The binder covers a mostly helical patch on a barstar (barnase inhibitor) domain-containing protein from an unclassified Olsenella. The patch offers a cluster of acidic side chains, some exposed hydrophobic surface and a stretch bearing arginine and glutamine.

The target sequence: MKKVELRESALGGPEELHALLARELGFPTYYGGNLSALADCLEELAAPTRITLEQDGSRRGDGSWFDRARAVIERSGIQNPTLEVVIHA

The starting binder, a 122-residue nanobody: QVQLVESGGGSAQPGGSLRLSCAVSGSLSNLRRIGWFRQAPGKQRELVARIRVRRDKENYADSVKGRFTISRDNGWNTVYLQSNSLKPEDSAVYYCNVRLYDLENDYLNDYWGQGTQVTVSS

Predicted complex (target, then binder):
Amino acid sequence: MKKVELRESALGGPEELHALLARELGFPTYYGGNLSALADCLEELAAPTRITLEQDGSRRGDGSWFDRARAVIERSGIQNPTLEVVIHA
Amino acid sequence: QVQLVESGGGSAQPGGSLRLSCAVSGSLSNLRRIGWFRQAPGKQRELVARIRVRRDKENYADSVKGRFTISRDNGWNTVYLQSNSLKPEDSAVYYCNVRLYDLENDYLNDYWGQGTQVTVSS
Repeated sequence: MKKVELRESALGGPEELHALLARELGFPTYYGGNLSALADCLEELAAPTRITLEQDGSRRGDGSWFDRARAVIERSGIQNPTLEVVIHA
Repeated sequence: QVQLVESGGGSAQPGGSLRLSCAVSGSLSNLRRIGWFRQAPGKQRELVARIRVRRDKENYADSVKGRFTISRDNGWNTVYLQSNSLKPEDSAVYYCNVRLYDLENDYLNDYWGQGTQVTVSS
């Protein structure tokens, strides 16, 4: 079981989120770092994976990028039974 | 705006076949995926089959693999699901789904049809 934690307060922006996920989950080197690419990679995960999102509202600037990423990750978990998504708000 | 209309549902005997169609209208800018999902009473909506447009790659749920085939016309105006060797467990409302990428906002917009009922007698 691979486990990854995404904490809203610890991520400075979407670039850090994409880099963390690509590194931890072994996305291809051509990974484009956008939510379309993220959804594709998450839906293709074959090994049991848990992504935990910690959304506590403690962030700098506009948080809408984290909300969008969370929604895409959540939707990907519905479409890939190998991926478990846990949301802590 | 994208609109999806499913058709081709109905009743079938076990072992029978149905061909579902999804008429797609509207702007398909940055089309990423077209798929079929289904929902039986009291169950969550589940993937049946999808085509990833950029890779032209099909994926099927294990429960339908070898029995169902997803296809489309060249313009992506119609998407089909050929459903063979039907079982009572295949009874559900079948939904067509289109996924577009909103480049400006870096987000995925999913569009759904109203659904078409498939009923396989036991």

All structures and outcomes here come from a computer prediction and may not reflect real binding. Residues are numbered sequentially along each chain, not by an antibody scheme.

At the start, binder R33, R50, R52 and R99 face the acidic cluster of target D40, E43 and E44. The binder's CDR3 loop lies across target N34, L35, S36, R68, V72 and R75. Each variant makes its swaps in the working design, the best binder so far.

## Positions 50, 106 and 108

Does R50->H + D106->K + L108->N affect binding? It seems to: predicted binding weakens sharply. In the starting design, R50 forms a salt bridge with target E43, D106 hydrogen-bonds to the backbone of target L35, and L108 rests against target S36 and V72. The variant has no reliable placement, so the damage cannot be traced to any one swap.

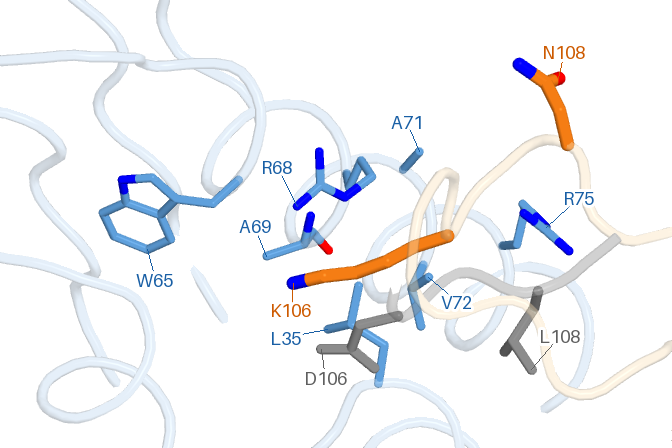
L108->N and D106->K overlaid on the earlier pose near target L35, V72 and R75, with old side chains gray, new ones orange and target residues blue. Only one of the repeated predictions is pictured each time, with dashes for its possible hydrogen bonds; the text counts only contacts that most of the models share.

## Positions 99 and 101

Does binding survive R99->Q + Y101->D intact? Yes, it is predicted to stay about the same. Q99 gives up a salt bridge to target E43 but removes a positive charge beside target R75, which may be an even trade. D101 replaces packing against target N34 and S36 with a hydrogen bond to S36. The starting design stays.

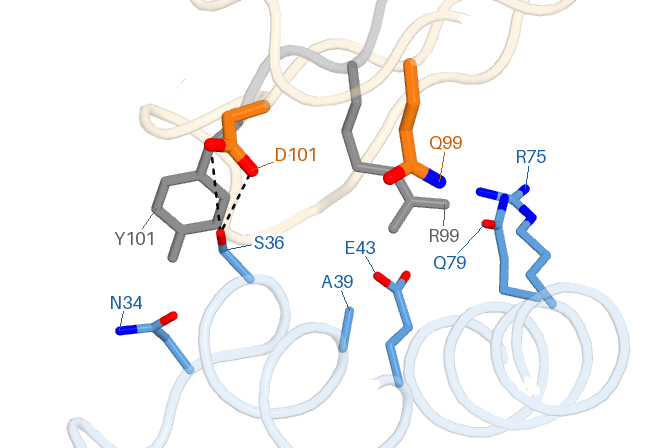
R99->Q and Y101->D, with target N34, S36, E43 and R75.

## Positions 32 and 101

Should R32->K + Y101->F be avoided? Yes, modelled binding drops. K32 gains a hydrogen bond to target S36 and a salt bridge to target D40, but binder R52 loses its own bridge to that acid. F101 keeps contact with target S36 and lets go of N34. New contacts can come at the expense of old ones.

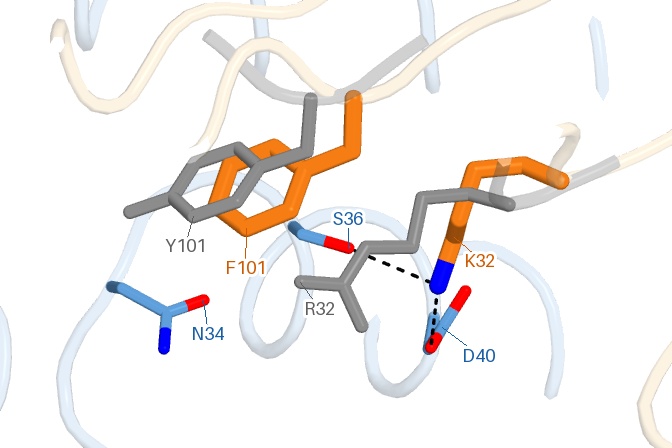
Y101->F and R32->K, with target N34, S36 and D40.

## Positions 33, 55 and 107

Does R33->Q + R55->E + Y107->L bring stronger binding? Yes, stronger binding is predicted, and this becomes the working design. Q33 keeps the hydrogen bond to target Q79 while dropping the salt bridge to E43. L107 still lies against target R68 but loses the tyrosine's contacts with A71, V72 and R75. E55 replaces a scarcely engaged arginine and puts a negative charge near the equally negative target D40. These contacts don't explain the gain.

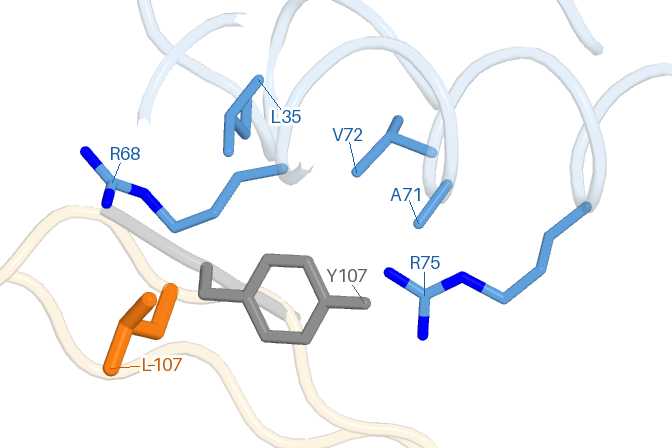
Y107->L, with target R68, A71, V72 and R75.

## Positions 99 and 105

Does R99->Q + N105->Y make a difference? It seems to: computed binding improves, and both swaps carry forward. Position 99 loses its bridge to target E43, but binder R32 and R52 now pair with that acid, and binder N97 hydrogen-bonds to target R75. Y105 grazes target R68, where the asparagine had no lasting contact. Removing R99 may let its neighbors settle better, though the same swap brought no net gain alongside Y101->D.

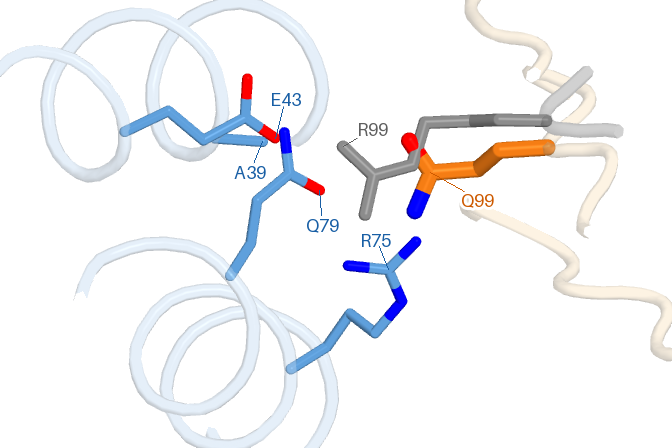
R99->Q, with target A39, E43, R75 and Q79.

## Positions 101 and 110

Does binding come through Y101->H + D110->Y unharmed? No, it is predicted to weaken greatly. H101 keeps contact with target S36 and adds N34. Y110 still leans on target R75 but cannot form the aspartate's salt bridge, and binder N97 loses its hydrogen bond there too. Depriving that arginine of polar partners is a plausible cause.

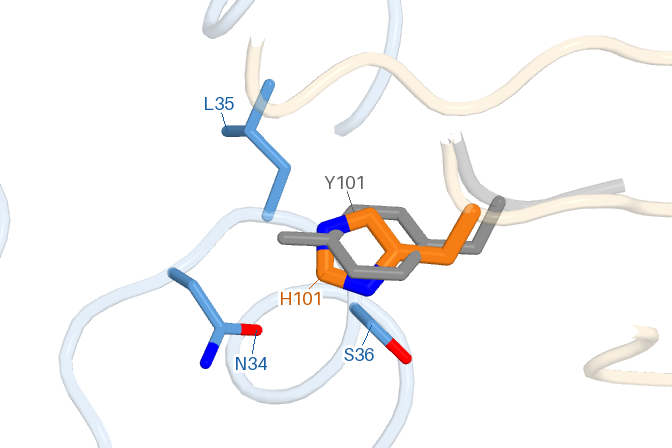
Y101->H, with target N34, L35 and S36.

## Positions 34 and 107

Is I34->V + L107->Q a combination to avoid? No, it boosts predicted binding, and both swaps join the working design. Binder position 34 makes no lasting target contact before or after, and Q107 lies against target R68 as the leucine did. The backbone of binder Y105 gains a hydrogen bond to R68, perhaps through a small adjustment of the loop that either swap could cause.

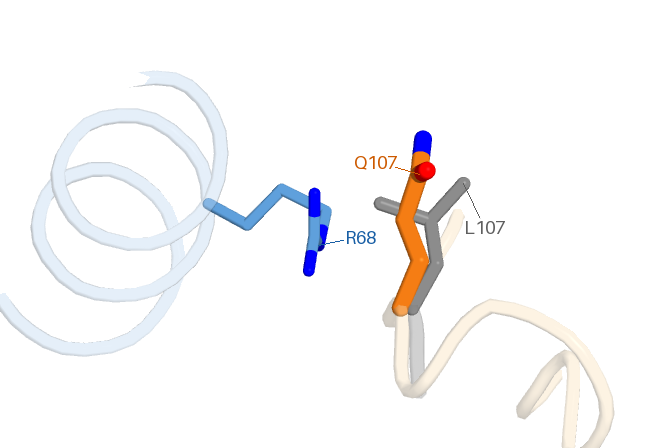
L107->Q beside target R68.

## Positions 33, 105 and 106

Does Q33->R + Y105->A + D106->G strengthen binding? No, expected binding falls steeply, and no dependable pose emerges. In the working design, these positions hydrogen-bond to target Q79, R68 and L35, respectively. Arginine at 33 was accommodated at the start, so suspicion falls more on the CDR3 loop, where glycine removes the side chain that meets the backbone of target L35.

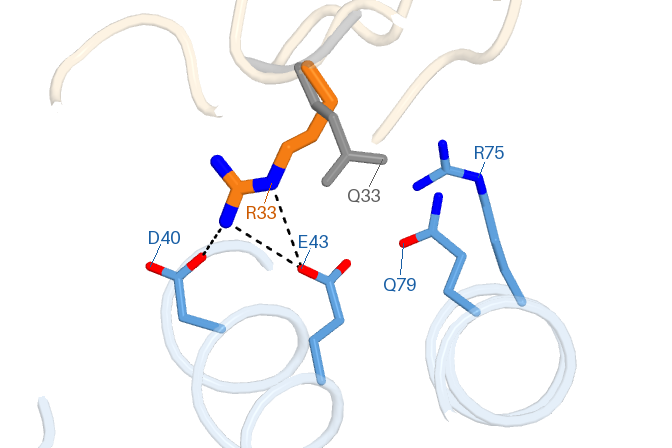
Q33->R, with target D40, E43, R75 and Q79.

## Positions 97 and 106

Does N97->Q + D106->E change how the binder holds on? Apparently so: predicted binding is far weaker, and the placement becomes uncertain. Each swap keeps its functional group and adds one carbon. That extra reach may misalign the hydrogen bonds from N97 to target R75 and from D106 to the backbone of target L35.

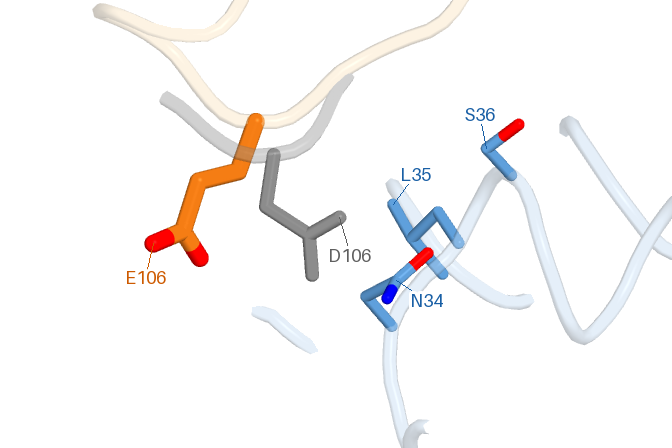
D106->E, with target N34, L35 and S36.

## Positions 105 and 106

Does binding withstand Y105->W + D106->N? No, modelled binding weakens severely, leaving no trustworthy pose. Asparagine is close to aspartate in shape but lacks its charge, which may matter against the backbone of target L35. The bulkier W105 could also disturb the loop's backbone bond to target R68.

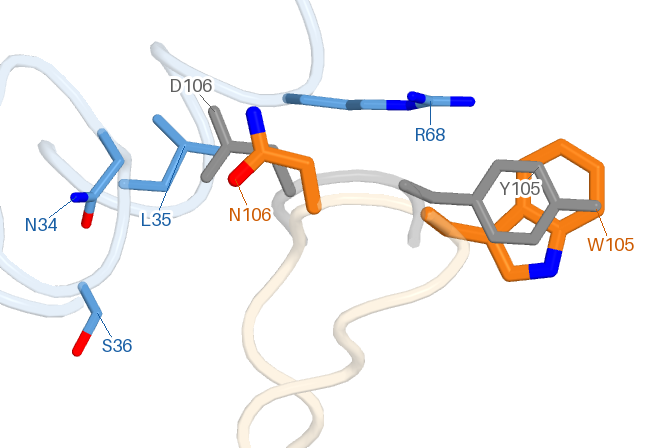
D106->N and Y105->W, with target N34, L35, S36 and R68.

## Positions 99, 101 and 105

Should a designer steer clear of Q99->A + Y101->R + Y105->F? Yes, computed binding drops a long way. A99 still only brushes target R75, F105 keeps the backbone bond to target R68, and R101 trades packing for a hydrogen bond at target S36. The cost may lie elsewhere: binder N97 loses its bond to target R75, binder R32 brings a like charge near it, and binder L47 leaves target Q79.

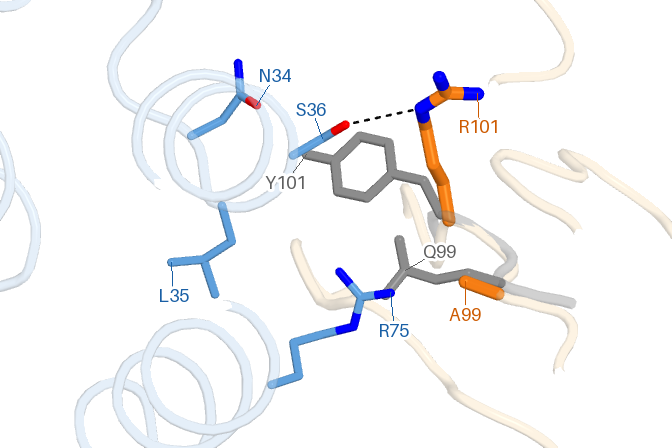
Y101->R and Q99->A, with target N34, S36 and R75.

## Positions 52 and 108

Does R52->H + L108->G bind more tightly than the working design? No, predicted binding is much weaker, with no settled pose. R52 bridges target D40, E43 and E44, a job that a shorter, mostly neutral histidine is unlikely to manage. Glycine also removes the side chain covering target S36 and V72.

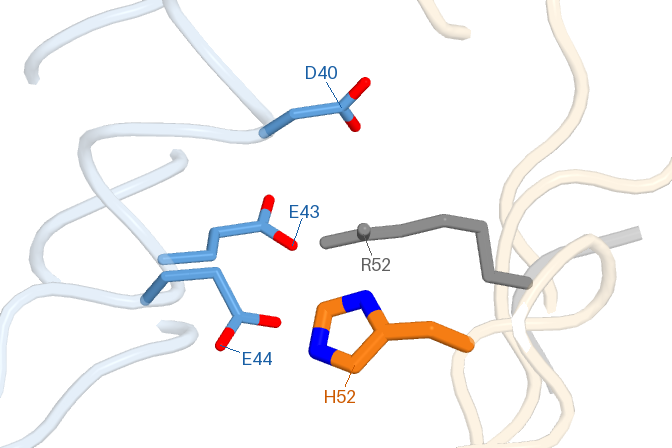
R52->H, with target D40, E43 and E44.

## Positions 108 and 110

Does L108->N + D110->Y alter binding? It seems to: expected binding declines sharply, and the binder cannot be placed with confidence. The swaps make the residue facing target V72 polar and remove the charge paired with target R75. Each has appeared in another poor variant, but neither has been tested alone.

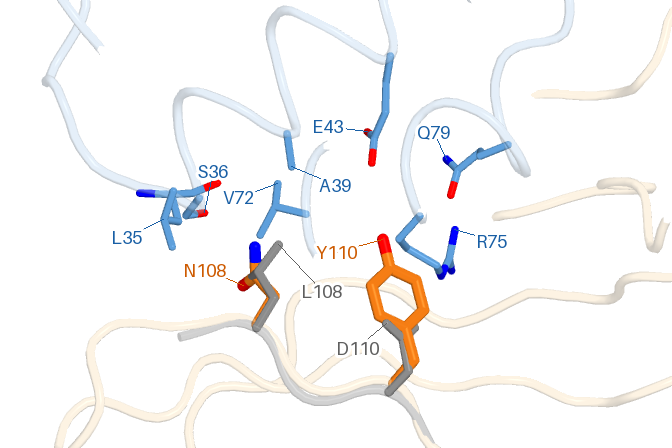
D110->Y and L108->N overlaid on the earlier pose, with target S36, V72 and R75.

## Positions 52, 97 and 108

Does binding stay intact after R52->M + N97->Q + L108->V? No, it weakens in the prediction. M52 loses hold of the target's acidic cluster, and Q97 merely skims target R75 and Q79 instead of hydrogen-bonding to R75. V108 keeps target V72 and exchanges S36 for L35. Staying hydrophobic there may help a defined pose survive.

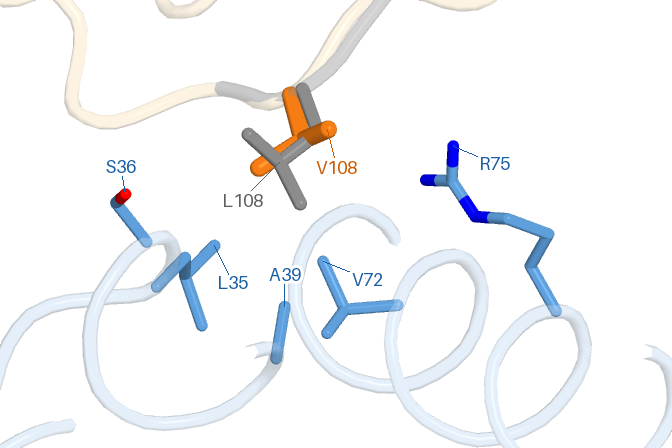
L108->V, with target L35, S36 and V72.

## Positions 99, 106 and 110

Does Q99->L + D106->W + D110->E improve on the working design? No, modelled binding is far weaker, and no clear pose remains. Q99 has little contact to lose, and E110 keeps a negative charge for target R75, though on a longer side chain. The likeliest problem is W106, a bulky ring in place of the small acid that bonds to the backbone of target L35.

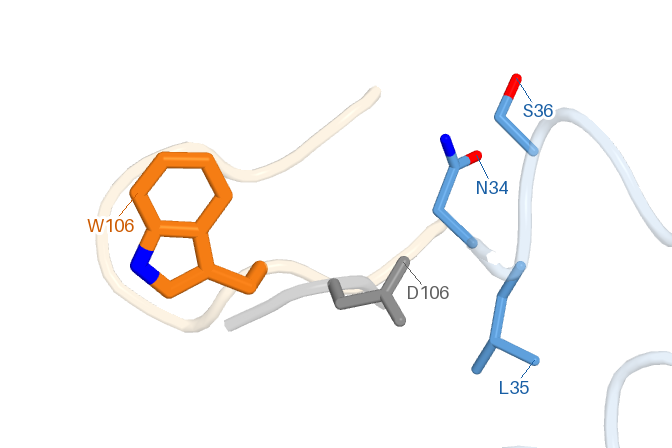
D106->W overlaid on the earlier pose, with target N34, L35 and S36.

## Positions 99 and 108

Is Q99->D + L108->F best left out? Yes, predicted binding drops. Locally, both look attractive: D99 turns a glancing contact with target R75 into a salt bridge, and F108 adds target L35 and A39 to the leucine's contacts. However, binder Y105 and Q107 lose their hold on target R68, suggesting that the loop shifts to accommodate the swaps.

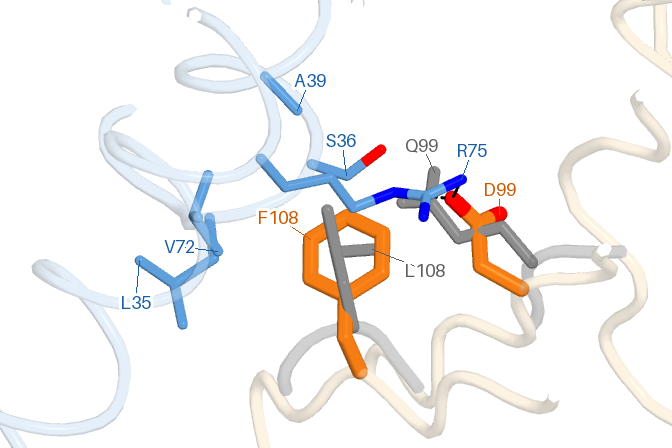
L108->F and Q99->D, with target L35, A39, V72 and R75.

## Positions 33 and 106

Does Q33->E + D106->Y affect binding? It seems to: computed binding weakens greatly, and the binder has no convincing placement. E33 puts a negative charge where glutamine bonds to target Q79, not far from the acidic target E43. Y106 probably cannot reproduce the aspartate's bond to the backbone of target L35. Either swap could contribute.

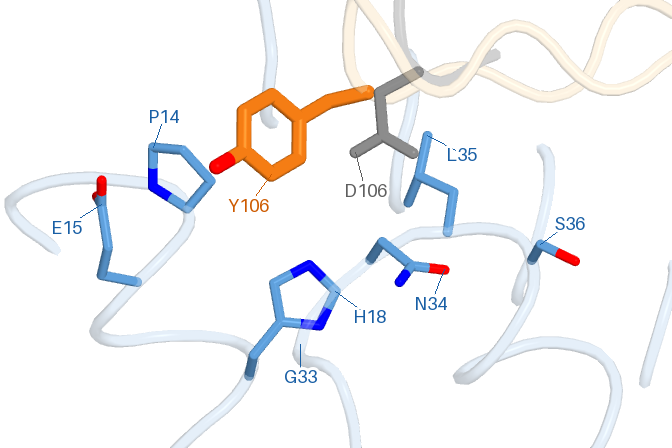
D106->Y, with target N34, L35 and S36.

## What this target wants

The best design overall is the one reached with I34->V + L107->Q. Relative to the start it carries R33->Q + I34->V + R55->E + R99->Q + N105->Y + Y107->Q, and it is predicted to bind far better, with a confidently modelled interface.

Its sequence: QVQLVESGGGSAQPGGSLRLSCAVSGSLSNLRQVGWFRQAPGKQRELVARIRVREDKENYADSVKGRFTISRDNGWNTVYLQSNSLKPEDSAVYYCNVQLYDLEYDQLNDYWGQGTQVTVSS

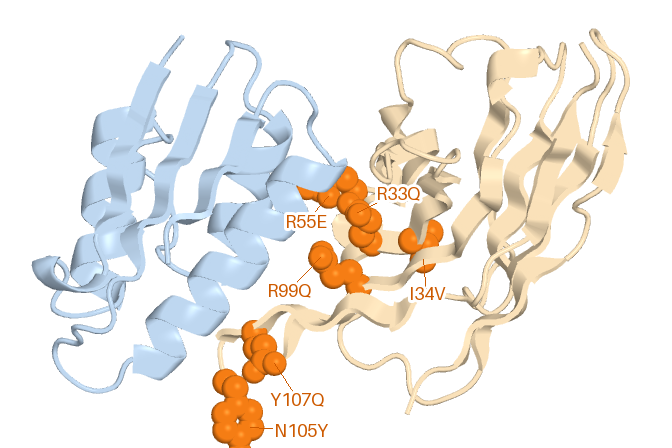
The whole final complex, with the target pale blue, the binder pale orange and the side chains that differ from the start as orange spheres.

Because the swaps always come in groups, the role of each position is an inference. The clearest pattern is at binder position 106, where the predictions favor aspartate against target N34 and the backbone of L35. Every variant that replaces it loses a reliable pose, even with the closely related glutamate or asparagine. Nearby, they favor leucine at binder position 108, over target S36 and V72. Variants with valine or phenylalanine keep a pose but do worse, and those with asparagine or glycine do far worse.

The predictions also favor matching the target's charges. Binder arginines at 32, 50 and 52 serve the cluster of target D40, E43 and E44, while binder D110 and N97 give target R75 a salt bridge and a hydrogen bond. More salt bridges are not automatically better: the best design has neutral glutamine at both 33 and 99, where the starting arginines pair with target E43.

Around that core, binder Y101 rests on target S36, binder Y105 and Q107 hold target R68, and binder Q33 bonds to target Q79. The framework residues F37, L47 and W112 add packing along target R75, I78 and Q79. The predictions favor keeping this arrangement, and argue against replacing binder D106, making position 108 tiny or polar, removing the charge at 52 or 110, or gaining one local contact at the price of the loop's hold on target R68.